# Mutating a minibinder against an excisionase-family DNA binding domain

The target was an excisionase-family DNA binding domain from Eggerthellaceae.

Target sequence: MLSTKEAATRLGVSEPRVRAMLNKHVLEGTKIGRTWAVSEQSVENRMHTRPSAGRPRKDSSTAPAAPSYDIEAARRLYRECRATLSGTFNSAFLDQAESKEEEDFYVAVSTFFLQKRQQELIEQGVF

Starting binder sequence: GIRAAYANVDYDDGTATENLPLDVVEGETPVEAKRRGARQAARIARRDYEPSEIFLIRVWVILENNEPPQITPYEVDADGEAVEFQDQ

Predicted starting complex, target first:
């Protein structure tokens, strides 16, 4: 059994994030009063399911024709990011992230769209 | 000067408190106001939520000249203190 501090160290996350994972049943543990006893197996399972161990096969398909490299692909990425990351931020994005860089990306992009929306509301006189 | 300050607080259950009004203190820089505002938002959220349930706090200020808001993200540590998101 591990403390939340020990689990956080092994997983490379903050203790508040470990507690959030426990409350959401992403990690297994037993709460005794206000203290968590975290399952070592649950921590190890999460550590081992995070890294990609294999790659999808692409045996019989042609690679998609890229549009012009910079413009068309970039516009598609922008639209997908806006559709996915411009609303209420969901902690599942961070729970499923494979790196700190990926976490930082989700927060940064979500915040960019929030900034634009608040600028619009200021210009409209809402604030 | 600063004429208004607000926060959005995102919770682990996917809900949020949006546009939470925060105190404005005369003489603060935008950076100071956002740091104090983040602590205030955390304290307000803690009335109904444990620190582990407060996922992200984002704070902005509005200047007297209506310059666009500069949003700064914070998270909440185990002690309930607001910490700038990228200082970890």
């Amino acid at each position: 059994m591990l403390s939340t501090k020990e689990a956080a160290t092994r997983l490379g996350v903050s203790e508040p994030r470990v507690r959030a994972m426990l409350n959401k049943h992403v990690l297994e543990g037993t709460k005794i009063g206000r203290t968590w006893a975290v399952s070592e197996q649950s921590v190890e399972n999460r550590m081992h399911t995070r890294p990609s161990a294999g790659r999808p096969r692409k045996d019989s398909s042609t690679a998609p024709a890229a549009p012009s490299y910079d413009i068309e692909a970039a516009r598609r990425l922008y639209r997908e990011c806006r559709a996915t990351l411009s609303g209420t931020f969901n902690s599942a994005f961070l729970d499923q992230a494979e790196s700190k860089e990926e976490e930082d990306f989700y927060v940064a992009v979500s915040t960019f769209f929030l900034q634009k929306r608040q600028q619009e509301l200021i210009e409209q006189g809402v604030f | 000067g600063i004429r208004a300050a607000y926060a959005n607080v995102d919770y682990d259950d996917g809900t949020a408190t949006e546009n939470l009004p925060l105190d404005v203190v005369e003489g603060e820089t935008p950076v100071e106001a956002k740091r104090r505002g983040a602590r205030q938002a955390a304290r307000i959220a803690r009335r109904d939520y444990e620190p582990s349930e407060i996922f992200l706090i984002r704070v902005w200020v509005i200047l007297e000249n209506n310059e666009p808001p500069q949003i700064t993200p914070y998270e909440v540590d185990a002690d309930g203190e607001a910490v700038e998101f990228q200082d970890q």

All structures and binding effects here were computed rather than measured, and may be mistaken.

## F55V

Binder F55, on strand 3, rested against target S91. Incorporating F55V was predicted to reduce affinity sharply. The mutant could not be placed reliably on the target, which suggested that, in this sequence at least, the interface depended on the large ring.

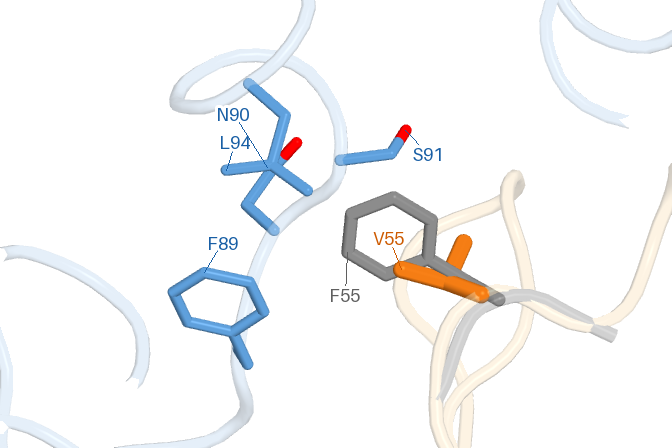
F55V overlaid on the parent's pose, with the old side chain gray, the new one orange, and target F89, N90, S91 and L94 blue. Only one of the repeated predictions is pictured each time, with dashes for its possible hydrogen bonds; the discussion ignores those that don't recur across predictions.

## I71Y

On strand 4, binder I71 packed against target T111, L114 and Q115, and its backbone hydrogen-bonded to Q115. Under I71Y, the modelled interface became much weaker. No dependable binding arrangement emerged, perhaps because tyrosine was too bulky for this patch of helix.

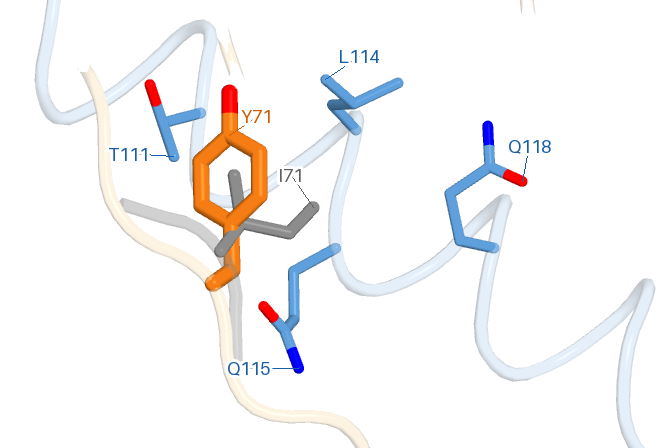
I71Y overlaid on the parent's pose, beside target T111, L114, Q115 and Q118.

## S52D

Binder S52 lay in a loop and made no lasting contact with the target. Per the model, S52D probably left recognition intact. Aspartate found no steady partner either, which may explain why the added charge mattered so little. The parent sequence kept its serine.

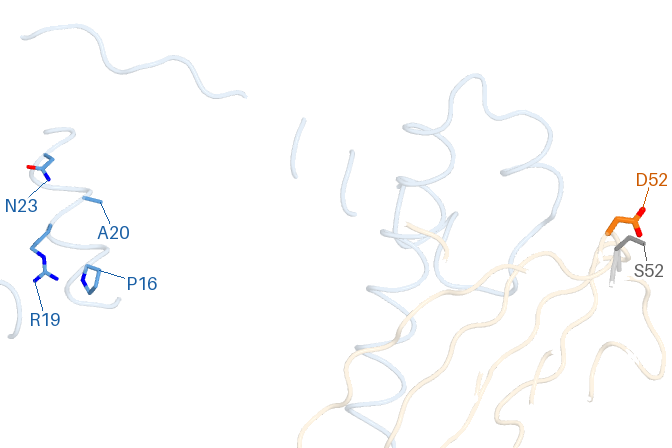
S52D with target P16, R19, A20 and N23.

## I71T

I71T put a smaller, polar side chain where the binder's isoleucine met target T111, L114 and Q115. Predicted affinity fell steeply, and the mutant had no convincing docked position. Threonine is branched like isoleucine, so the likely problem was the loss of hydrophobic surface.

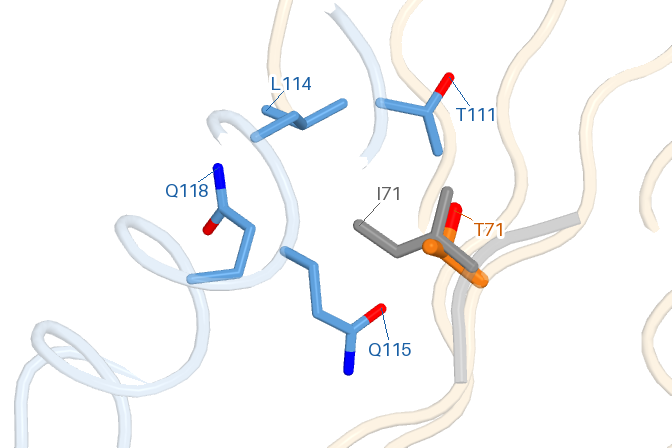
I71T overlaid on the parent's pose, near target T111, L114, Q115 and Q118.

## D12R

Binder D12, in a loop, only grazed target S91. With D12R, the computed interface became much stronger. Arginine lay against S91 and formed a salt bridge with target D95, so the gain plausibly came from replacing a short acid with a long cation near an acidic residue.

Elsewhere, binder W60 picked up target F127, and binder P68 and P69 packed against target Q115, although I71 lost its backbone hydrogen bond. This mutant became the parent sequence.

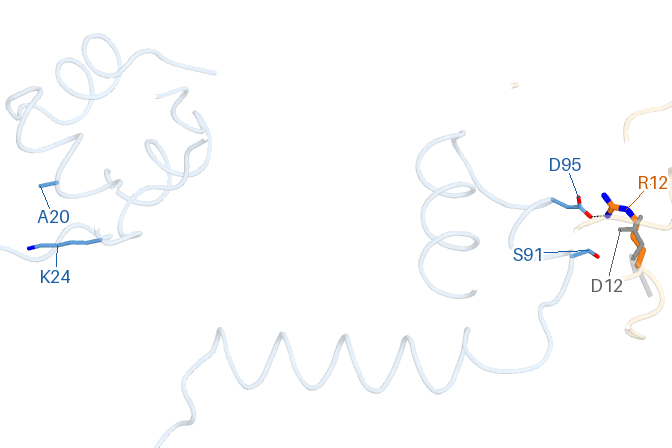
D12R with target A20, K24, S91 and D95.

## R12I

R12I exchanged the binder arginine that touched target S91 and D95 for a branched hydrocarbon. The model indicated that recognition was probably badly impaired, and it offered no trustworthy complex. Isoleucine cannot form a salt bridge, which was the simplest explanation.

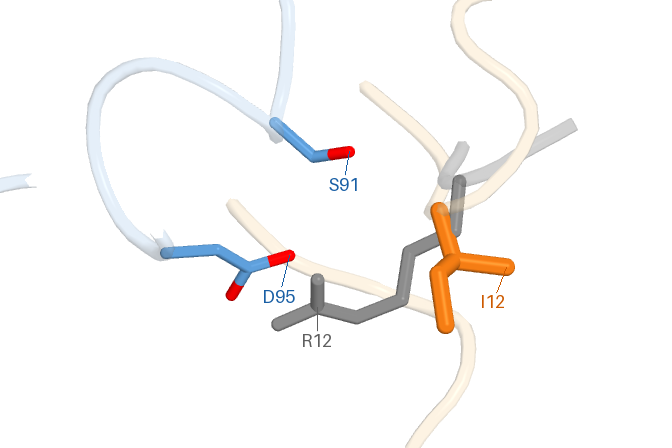
R12I beside target S91 and D95.

## R12P

R12P placed proline at the same loop position, where arginine had engaged target S91 and D95. The mutation was expected to cost a great deal of affinity. The binding geometry was left uncertain; besides removing the charge, proline may have constrained the loop unfavorably.

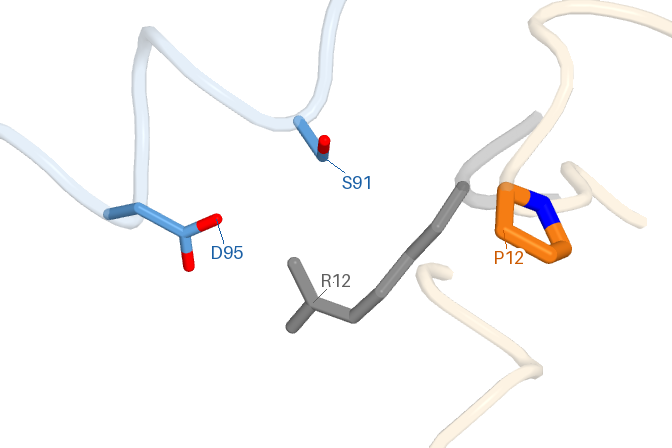
R12P overlaid on the parent's pose, beside target S91 and D95.

## I71L

In the parent sequence, binder I71 still sat against target T111, L114 and Q115. Under I71L, the predicted interface became far weaker. Leucine touched the same residues and even restored the backbone hydrogen bond to Q115, but binder W60 lost target F127, and binder P68 and P69 stopped packing against Q115. The local contacts did not explain so large an effect, though the different branching may have shifted how the binder sat.

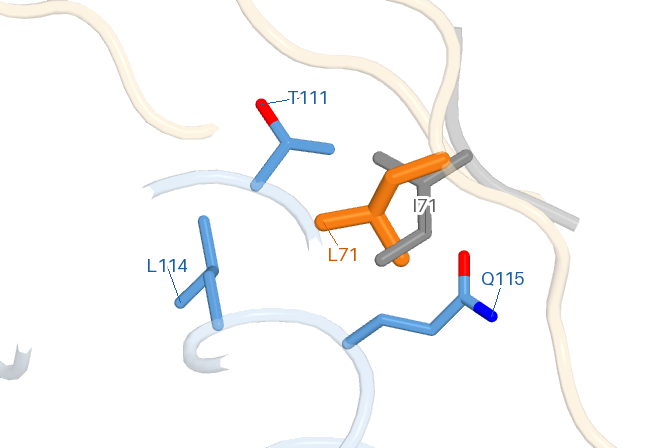
I71L with target T111, L114 and Q115, the parent overlaid on the mutant's pose.

## R12H

R12H replaced the binder arginine spanning target S91 and D95 with a shorter, mostly neutral side chain. Per the model, recognition probably suffered severely. Histidine packed against S91 and hydrogen-bonded to it, but made no salt bridge. Binder N66 gained target I122, while the W60, P68 and P69 packing that had arrived with D12R disappeared. Touching S91 was apparently no substitute for pairing with D95.

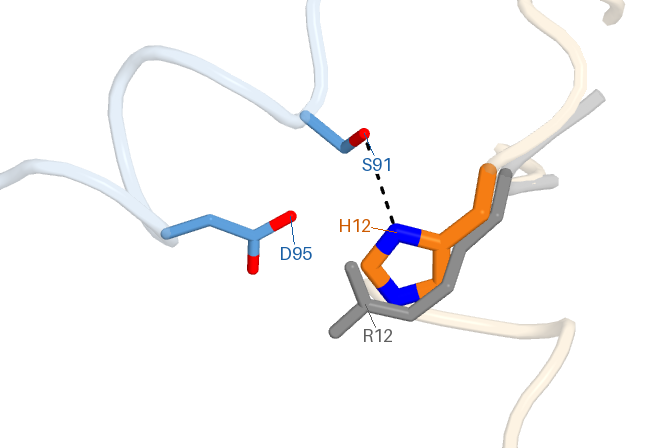
R12H beside target S91 and D95.

## W60R

Binder W60, on strand 3, lay against target Q118 and F127. Introducing W60R greatly reduced predicted affinity, and no reliable complex was found. A flexible, charged side chain was presumably a poor replacement for the broad indole face next to a phenylalanine.

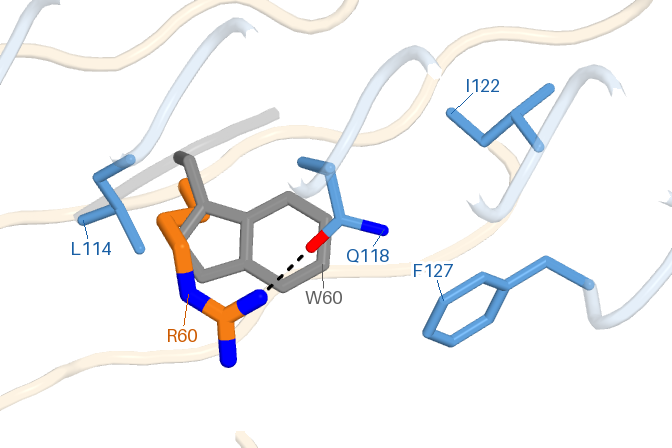
W60R with target L114, Q118, I122 and F127.

## P73I

Binder P73, on strand 4, touched target V107. With P73I, the modelled interface weakened greatly. Isoleucine reached both V107 and T111, and binder D10, A16 and L56 gained packing. However, binder R12 lost target S91 and D95, and binder N19 lost a hydrogen bond to target Q118. The extra bulk may have moved the binder away from more valuable partners.

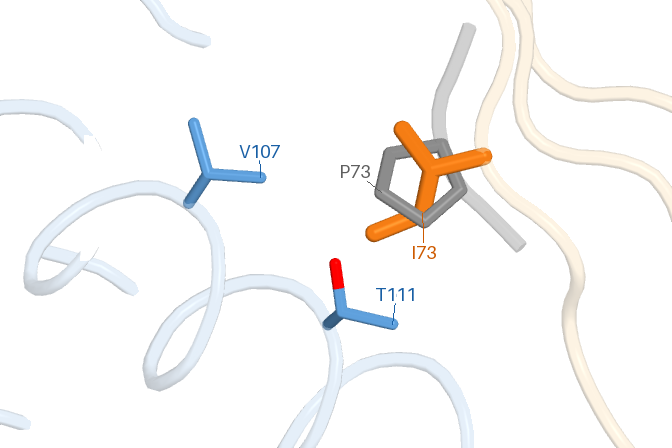
P73I beside target V107 and T111.

## P69Q

Binder P69, in a loop, packed against target Q115, Q119 and I122, with a backbone hydrogen bond to Q115. According to the model, P69Q probably impaired recognition. Glutamine kept only the hydrogen bond, and binder W60, P68 and F85 also lost packing, despite new contacts from N66 and I71. The compact proline ring seemed to fit this helical surface better.

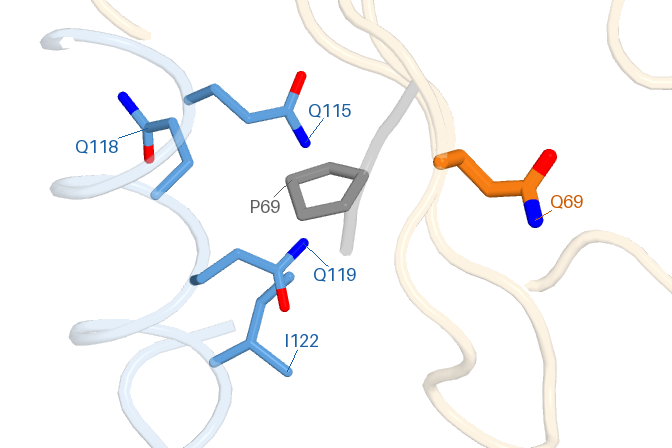
P69Q with target Q115, Q118, Q119 and I122.

## F85K

Binder F85, in a loop near the C terminus, lay against target E103, D104 and V107, and its backbone hydrogen-bonded to target K100. Incorporating F85K lowered predicted affinity. Lysine kept the V107 contact and formed salt bridges with both acids, but brought its charge close to K100. Among other shifts, binder N19 and W60 lost target F127. Repulsion and the missing ring may together have outweighed the new ion pairs.

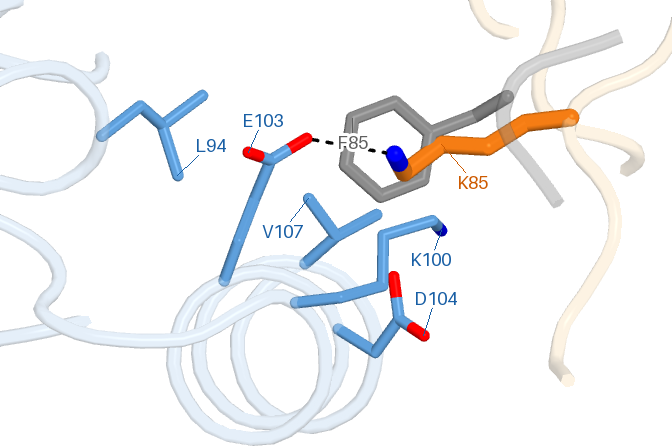
F85K with target L94, K100, E103, D104 and V107.

## F85H

F85H put a smaller, polar ring where the binder's phenylalanine met target K100, E103, D104 and V107. The computed interface became much weaker. Histidine hydrogen-bonded to D104 and still touched V107, but lost K100 and E103. Binder D10, R12 and N66 gained contacts, while N19 and W60 again let go of target F127. Both mutations at this position pointed to a preference for a large nonpolar ring.

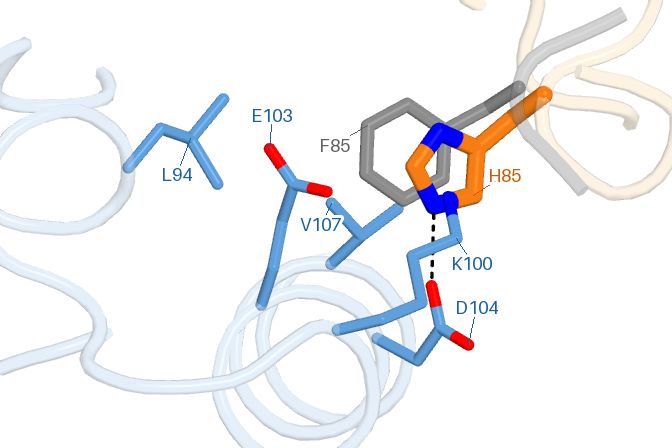
F85H with target L94, K100, E103, D104 and V107.

## E75R

Binder E75, on strand 4, had no persistent partner on the target. Per the model, E75R probably enhanced recognition. Arginine had no such partner either, so contacts did not account for the gain; longer-range attraction to the target's acidic residues was one possibility. The mutation joined D12R in the parent sequence.

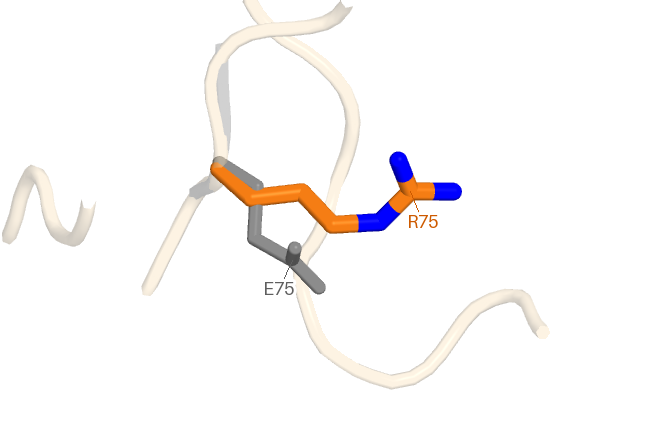
E75R with the parent overlaid on the mutant's pose and no target residue near enough to draw.

## N19T

Binder N19, on strand 2, hydrogen-bonded to target Q118 and touched target F127. N19T was predicted to reduce affinity substantially. Threonine kept F127 but lost the hydrogen bond, and binder P68 slipped off target Q115. The hydroxyl probably could not reach as far as the asparagine amide.

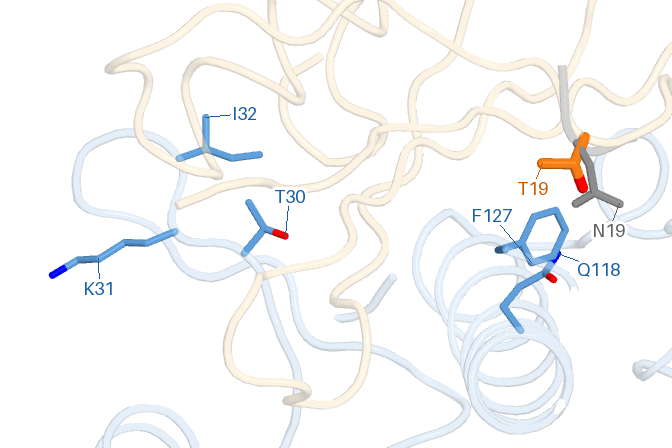
N19T with target T30, K31, I32, Q118 and F127.

## P69Y

P69Y placed a large aromatic where the binder's proline nestled against target Q115, Q119 and I122. The predicted interface became weaker. Tyrosine merely brushed Q115, without the backbone hydrogen bond. Binder I71 bonded to Q115 instead, binder P68 traded Q115 for I122, and binder W60 lost target F127. As with glutamine, a longer side chain seemed unable to reproduce proline's close fit.

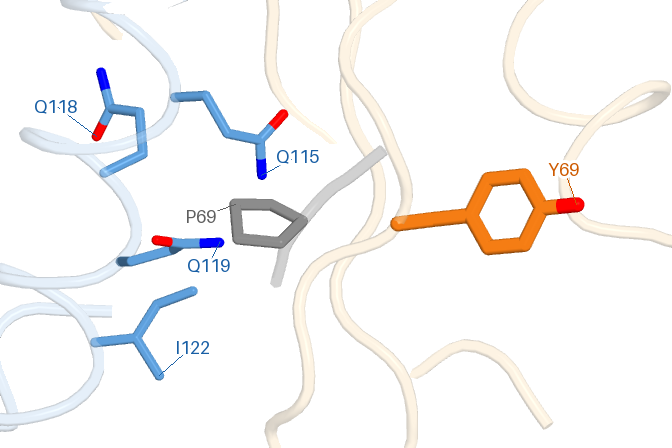
P69Y with target Q115, Q118, Q119 and I122.

## F55V alongside D12R and E75R

In the current parent sequence, binder F55 touched target F89, N90, S91 and L94. Here the model indicated that F55V probably improved recognition, and the mutation was kept. Valine contacted only F89 and S91, but binder D10 now packed against F89 and hydrogen-bonded to its backbone, and binder E18 formed a salt bridge with target R117.

The same mutation had fared very poorly in the starting sequence. Perhaps, with R12 anchored nearby, the smaller side chain let the binder settle closer, although no mutant showed which of the two arginines made the difference.

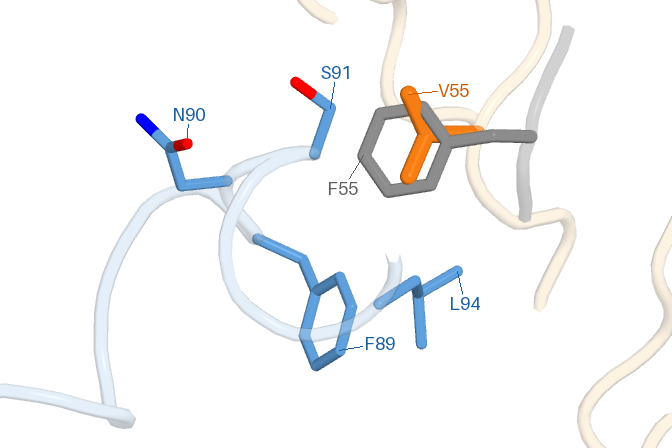
F55V with target F89, N90, S91 and L94.

## The design carrying D12R, F55V and E75R

The top-ranked design combined these three mutations. It had a confidently modelled interface and was predicted to bind far better than the starting sequence.

Final binder sequence: GIRAAYANVDYRDGTATENLPLDVVEGETPVEAKRRGARQAARIARRDYEPSEIVLIRVWVILENNEPPQITPYRVDADGEAVEFQDQ

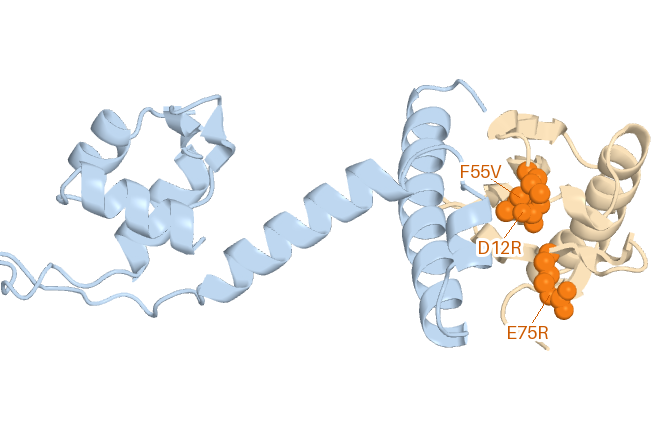
The whole final complex, with the target pale blue, the binder pale orange and the side chains that differ from the start as orange spheres.

## What this target wanted from a binder

The predictions favored closely fitted nonpolar side chains along the target's helical surface from V107 to I122 and at its terminal F127. On the binder, that meant large aromatics at 60 and 85, prolines at 69 and 73, and isoleucine at 71, where even leucine fared badly.

They also favored polar side chains with enough reach: binder R12 for target D95, and binder N19 for target Q118. Binder R3 and R58 hydrogen-bonded to target F127 and S110, respectively, but were never varied. Arginine was preferred to glutamate at binder position 75 without a steady contact, and valine at 55 was favored only in the sequence carrying R12 and R75.

The predictions argued against removing the charge at binder position 12, replacing the aromatics at 60 and 85 with polar residues, or reshaping 69, 71 and 73. A new local contact was a poor guide to predicted affinity when established contacts elsewhere were lost with it.